# Side-chain edits in a minibinder against the methyltransferase RsmD

The target is RsmD from Eubacteriales, an enzyme that methylates guanine 966 of 16S ribosomal RNA. The site combines helical surfaces rich in arginine with a short stretch of strand.

Target sequence: MPRIISGKAKGVKLVMPAGLTCRPTPGRTKEALFSILGSRVEGARVLDIFAGSGQIALEALSRGASRAVMIENNRKALAAIYENIRRTKLGEGAVVLPGDYRSRLERLVRQKNLFDLIYLDPPWPQAADLLRLRAEKLAALLEEDGILIVETDGEELAANLFSPPLAWLRSCQYGRGVLSFYQFQSQ

Starting binder, 67 residues: DDFEWVEAERGGREYEILRMDDDENDGYVYVVIYEDDDGILYQFMFEEPRGDDDREIDVDRVLRRVQ

Predicted structure:
């Protein structure tokens, strides 16, 4: 059912992880996300934390992102990610980091990686506590004019969750999903 | 299930190997994942036809494809 909406792989059907614990981001939510991001996607380096099937990262690559790094530890989700990379033929820009997100984030920071877009769909219901504990590392991975996006299942995150150094820009609700956007404050 | 994961250690290095069925081409897609001594992550994806006895992943053969 889920598909790439736009770009080089437009229309390609994506597989979902086997089982019932992973739900696809609705097409309207994904369309809205990329409409808001607009031209920021072209050439962007993208980090997709809790990547699931990889649909956000692969959509970004299809729309012209230069690289998308996907963190995922669930073996069924990882199998779906690799199958979807093969289906979309977006492998040149795709990097999969299997394993625990905490250790993968620490490594990315240590290696001085920076991203223009960071996307997270953390496990509910502990999203805010989980993100608060990792706020410093997330900010360390974000380019000065980059955007951090968090998807939650109906839960609106506190505006000051990453402040300082990241300021809340806006939150948008699309069905059950809420997208919240954060960025470094301009000087 | 349309896939299988195997963990293996060879020469002091840990590998993760994913094998996915490729029914369209009557074969498999393999992904081999490991880190080198400098901590650089490597991922290799390649295809192979089905063999005579594919009940288990032949780790040594698969690893030879990426070395």
């Amino acid at each position: 059912m889920p598909r790439i909406i736009s770009g080089k792989a437009k229309g390609v059907k994506l597989v979902m992880p086997a089982g019932l614990t992973c739900r696809p981001t609705p097409g309207r939510t994904k369309e809205a996300l990329f409409s808001i991001l607009g031209s920021r996607v072209e050439g962007a380096r993208v980090l997709d934390i809790f990547a699931g099937s990889g649909q956000i990262a692969l959509e970004a690559l299809s729309r012209g992102a230069s690289r998308a790094v996907m963190i995922e530890n669930n073996r069924k989700a990882l199998a779906a990610i690799y199958e979807n990379i093969r289906r979309t033929k977006l492998g040149e820009g795709a990097v999969v980091l299997p394993g625990d997100y905490r250790s993968r984030l620490e490594r990315l920071v240590r290696q001085k990686n920076l991203f223009d877009l960071i996307y997270l769909d953390p496990p509910w219901p502990q999203a805010a506590d989980l993100l608060r504990l990792r706020a410093e590392k997330l900010a360390a991975l974000l380019e000065e004019d980059g955007i951090l996006i968090v998807e939650t299942d109906g839960e609106e995150l506190a505006a000051n969750l990453f402040s300082p150094p990241l300021a809340w820009l806006r939150s948008c609700q699309y069905g059950r999903g809420v997208l919240s956007f954060y960025q470094f404050q301009s000087q | 299930d349309d896939f299988e994961w195997v963990e293996a250690e060879r020469g002091g290095r840990e590998y993760e190997i994913l094998r996915m069925d490729d029914d369209e081409n009557d074969g498999y897609v393999y992904v081999v994942i490991y880190e080198d001594d400098d901590g650089i992550l490597y991922q290799f994806m390649f295809e192979e036809p089905r063999g005579d006895d594919d009940r288990e992943i032949d780790v040594d053969r698969v690893l030879r494809r990426v070395q």

The binder presents four strands to the site. Several of its side chains surround target Tyr82, others meet target Val96, Leu97 and Pro98, and acidic ones pair with target Arg75, Arg104 and Arg107. None of these binders was made or assayed; structures and binding effects alike are predictions.

## Glu7Asp and Gln43Asn

Binder Glu7 lies against target Arg75 and forms a salt bridge with it, while binder Gln43 hydrogen-bonds to target Tyr82 and the backbone of Val96, a residue it also rests on. Shortening both brings a large predicted gain, and this design becomes the running best. The salt bridge and both hydrogen bonds survive, and Asn43 now rests against Tyr82. Shorter side chains may make these bonds while giving up less flexibility, though neither edit can be credited separately.

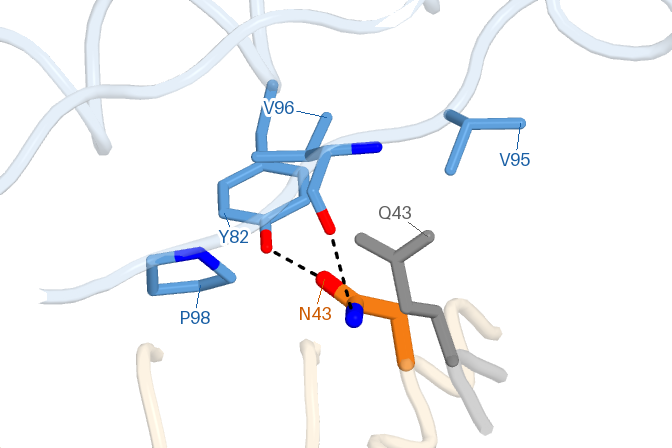
Gln43Asn beside target Tyr82, Val96 and Pro98, with the old side chain gray, the new one orange and target residues blue. In every panel, a dashed line is a polar contact in that particular model; the discussion ignores those that don't recur across predictions.

## Met20Phe and Gly39Asp

Binder Met20 contacts target Tyr82 and Glu83, and binder Gly39 grazes target Arg107. With phenylalanine and aspartate in their places, predicted binding is far weaker. No reliable bound structure emerges. A rigid ring may fit poorly where methionine can bend, or position 39 may need glycine's backbone freedom.

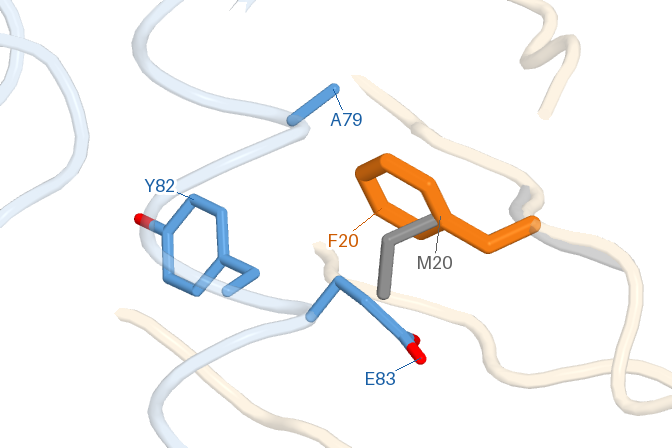
Met20Phe laid onto the earlier design's pose, near target Ala79, Tyr82 and Glu83.

## Val31Ile and Gly39Gln

This design enlarges binder Val31, which touches target Tyr82, and binder Gly39, at the edge of target Arg107. It is predicted to bind much more weakly, and its placement is uncertain. Either position may lack room for extra atoms.

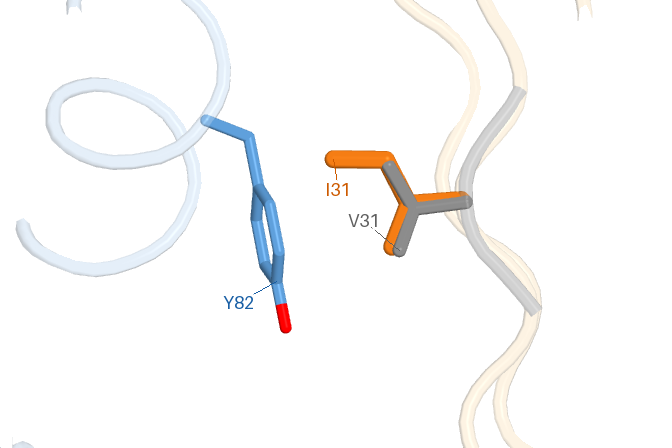
Val31Ile superimposed on the earlier pose, beside target Tyr82.

## Phe3Asp and Met45Val

Binder Phe3 covers target Lys76 and Ala79, and binder Met45 reaches target Tyr82. Replacing them with aspartate and valine gives a large predicted loss. The complex is too uncertain to read contacts from, but both edits plausibly remove useful nonpolar surface.

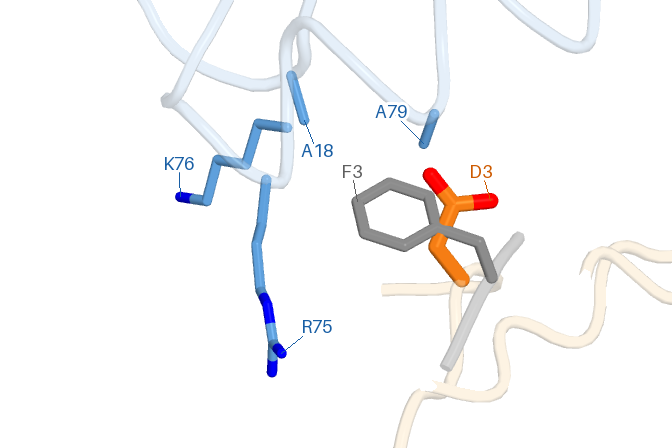
Phe3Asp placed on the earlier pose, near target Arg75, Lys76 and Ala79.

## Met20Tyr and Leu41Phe

Aromatic rings replace binder Met20, against target Tyr82 and Glu83, and binder Leu41, against target Leu97 and Pro98. The modelled interface deteriorates sharply, leaving no dependable arrangement. One or both rings may be too bulky to let the sheet lie close.

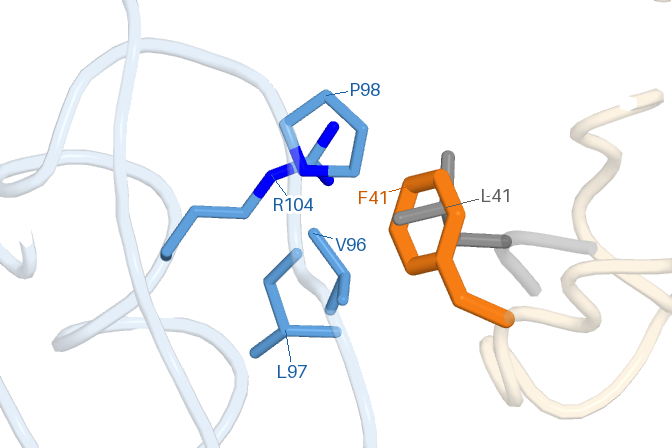
Leu41Phe with target Val96, Leu97, Pro98 and Arg104.

## Ile33Met and Asn43Leu

Binder Ile33 touches target Tyr82 and Pro98, while binder Asn43 hydrogen-bonds to target Tyr82 and the Val96 backbone. Methionine and leucine here make predicted binding far weaker, with no well-defined complex. Leucine resembles asparagine in size, but its side chain cannot form hydrogen bonds, which may account for part of the loss.

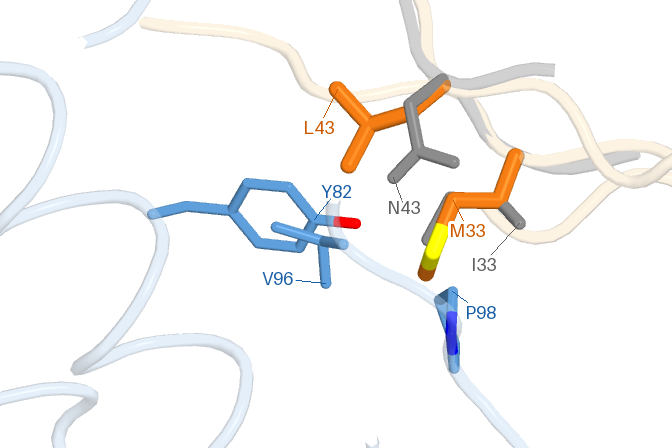
Asn43Leu and Ile33Met overlaid on the earlier pose, with target Tyr82, Val96 and Pro98.

## Asp7Ala and Val31Asn

These edits alter binder Asp7, the salt-bridge partner of target Arg75, and binder Val31, next to target Tyr82. A large predicted loss follows, and the binder cannot be positioned reliably. Removing a charge pair and putting an amide in a nonpolar cluster could each be costly.

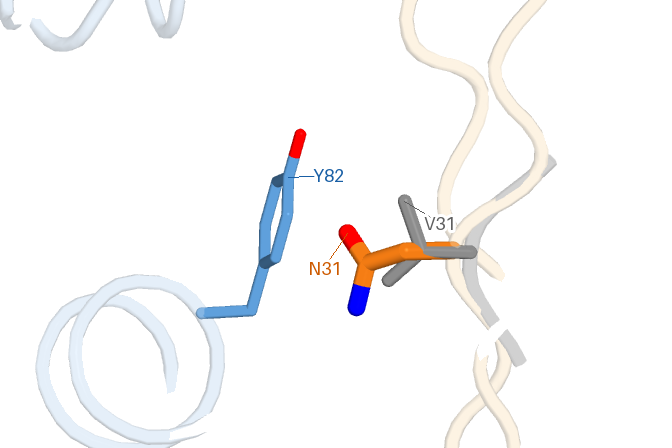
Val31Asn mapped onto the earlier pose, next to target Tyr82.

## Asp23Glu and Leu41Val

Binder Asp23 sits in a loop without lasting target contact, and binder Leu41 lies on target Leu97 and Pro98. With glutamate and valine, the design is predicted to bind more tightly, and both edits join the running best. Val41 touches only Leu97, while Glu23 remains unengaged. Valine's preference for strands may help, but the contacts do not explain the gain.

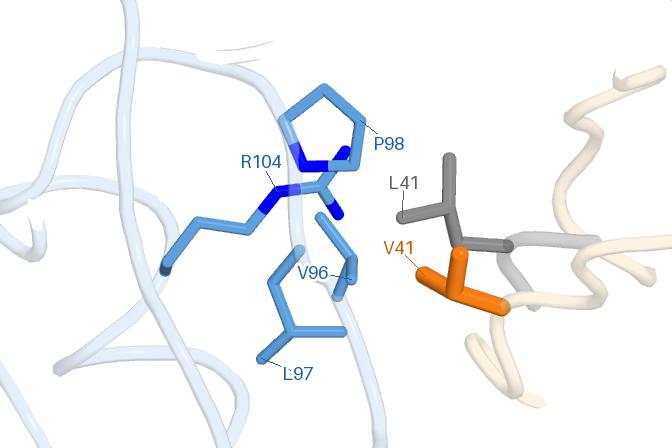
Leu41Val beside target Val96, Leu97, Pro98 and Arg104.

## Trp5His and Asp22Trp

Binder Trp5 lies against target Arg75 and Leu78 and hydrogen-bonds to the Arg75 backbone; binder Asp22 only brushes target Arg86. Histidine at 5 and tryptophan at 22 make the modelled interface deteriorate severely. No clear binding mode remains. Histidine probably covers less of the helix, and the new tryptophan removes a negative charge near an arginine.

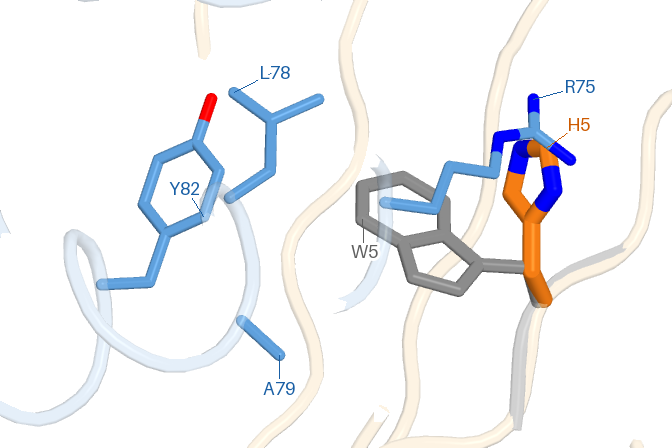
Trp5His laid onto the earlier pose, with target Arg75, Leu78, Ala79 and Tyr82.

## Val41Leu and Asn43Glu

Binder Val41, on target Leu97, returns to leucine, and binder Asn43, hydrogen-bonded to target Tyr82 and Val96, becomes glutamate. Predicted binding is much weaker. Leu41 still meets Leu97 and Glu43 keeps the Tyr82 contacts, but the bond to the Val96 backbone disappears. That bond likely needs a hydrogen donor, which a carboxylate lacks.

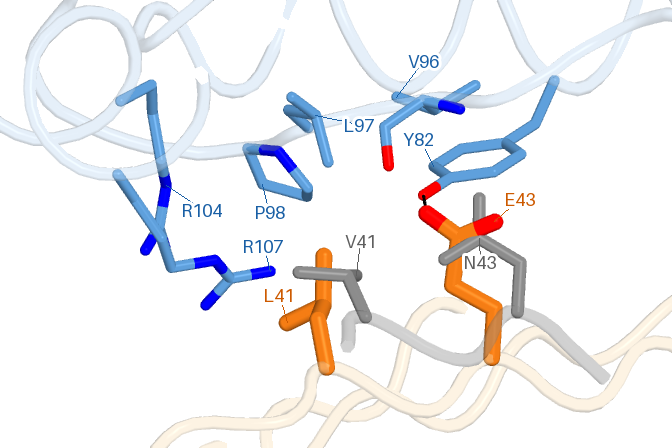
Val41Leu and Asn43Glu among target Tyr82, Val96, Leu97 and Pro98.

## Val41Leu and Asn43Gln

Binder Val41, on target Leu97, and binder Asn43, linking target Tyr82 and Val96, both revert to their starting residues. The result is a predicted loss, though a smaller one. Leu41 touches Leu97, and Gln43 makes both hydrogen bonds while leaning on Val96 instead of Tyr82. Only position 43 differs from the preceding design, so the predictions favor the amide over the acid, probably for its backbone bond.

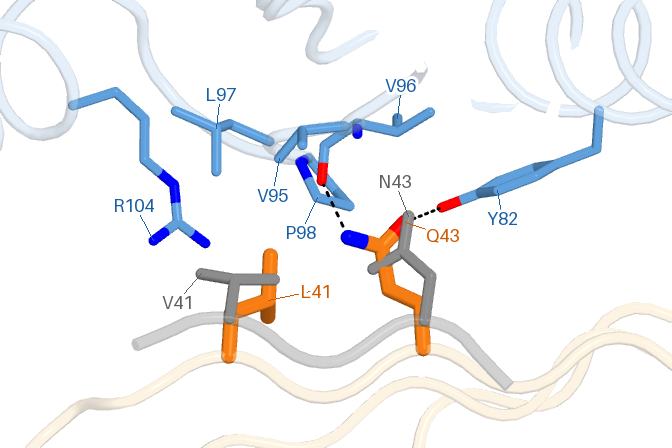
Asn43Gln and Val41Leu near target Tyr82, Val96, Leu97 and Pro98.

## Met20Tyr and Glu35Thr

Binder Met20 adjoins target Tyr82 and Glu83, and binder Glu35 forms salt bridges with target Arg104 and Arg107. The design carrying tyrosine and threonine is predicted to bind far more weakly, and its bound geometry is unresolved. Threonine cannot replace the salt bridges, and a ring at 20 may again fit badly.

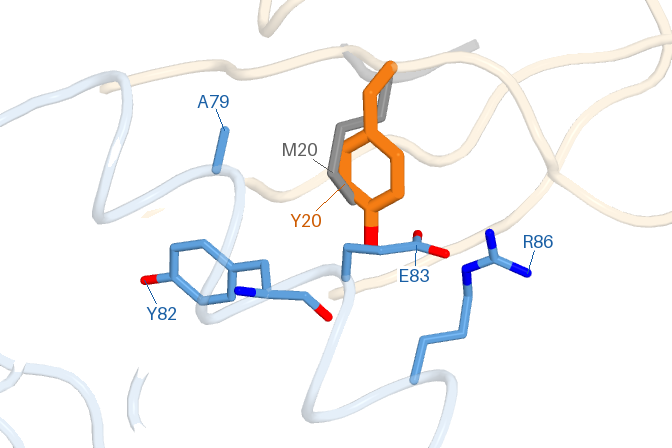
Met20Tyr superimposed on the earlier pose, with target Ala79, Tyr82, Glu83 and Arg86.

## Val31Trp and Ile33Phe

Binder Val31 and Ile33 both contact target Tyr82, and Ile33 also reaches target Pro98. Making both aromatic produces a large predicted loss, with no trustworthy complex. The neighboring rings probably overfill the space around Tyr82.

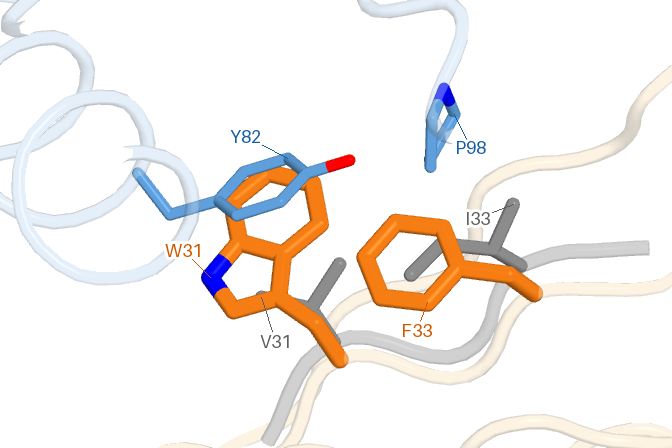
Ile33Phe and Val31Trp beside target Tyr82 and Pro98.

## Tyr42His and Phe44His

Histidines replace binder Tyr42 and Phe44, fourth-strand residues that make no consistent contact with the target. Predicted binding is stronger, and this design becomes the running best. Neither histidine engages the target, so contacts offer no explanation. Because side chains alternate along a strand, both probably face away and act through the binder's own fold.

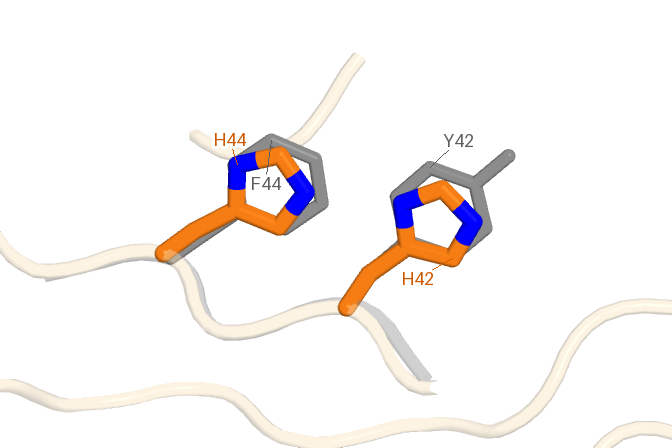
Tyr42His and Phe44His, with no target residue close enough to be drawn.

## Glu16Gln and Val41Leu

In the running best, binder Glu16 forms a salt bridge with target Arg75 and binder Val41 touches target Leu97. Substituting glutamine and leucine causes a large predicted loss. Gln16 retains only a hydrogen bond to Arg75, Leu41 adds contact with target Pro98, and the backbone of binder Gly39 gains a hydrogen bond to target Arg107. The lost charge pair may outweigh these additions, although leucine may also contribute to the loss.

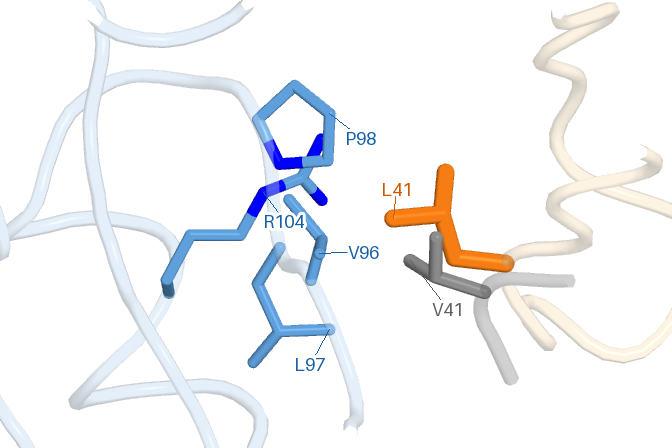
Val41Leu with target Val96, Leu97, Pro98 and Arg104.

## Glu7Asp, Asp23Glu, Leu41Val, Tyr42His, Gln43Asn and Phe44His combined

The best design overall is the one that adds the two histidines, and it carries these six edits. Its interface is modelled with confidence, and it is predicted to bind far more tightly than the starting binder.

Final sequence: DDFEWVDAERGGREYEILRMDDEENDGYVYVVIYEDDDGIVHNHMFEEPRGDDDREIDVDRVLRRVQ

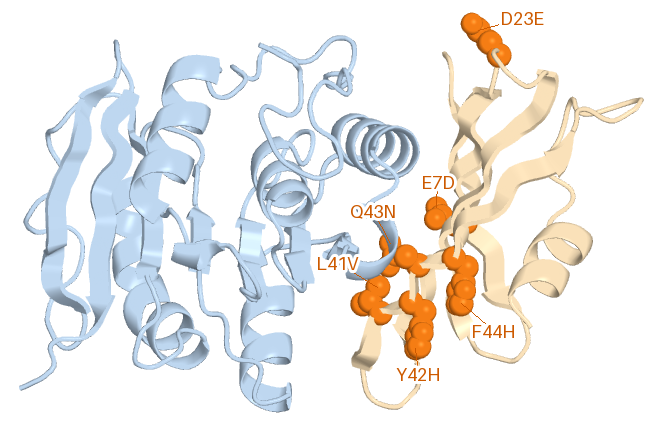
The final complex, with the target pale blue, the binder pale orange and side chains that differ from the start as orange spheres.

## What the predictions favor

The favored interface surrounds target Tyr82 with nonaromatic, nonpolar side chains: binder Leu18, Met20, Val31, Ile33 and Met45. Binder Phe3 and Trp5 cover the same target helix from Arg75 to Ala79. An amide at binder position 43, asparagine in the best design, links target Tyr82 to the Val96 backbone, and the compact binder Val41 meets target Leu97.

Around this center, the predictions favor acidic side chains facing arginines. Binder Asp7 and Glu16 pair with target Arg75, binder Asp22 with target Arg86, and binder Glu35 with target Arg104 and Arg107. The backbone of binder Gly39 hydrogen-bonds to target Gln111.

Predicted binding weakens in designs that remove those charges, shrink the aromatic residues at binder positions 3 or 5, replace Gly39, give up the amide at 43, or put rings at 20, 31, 33 or 41. Because the edits come in pairs, most of these single-position preferences remain inferences.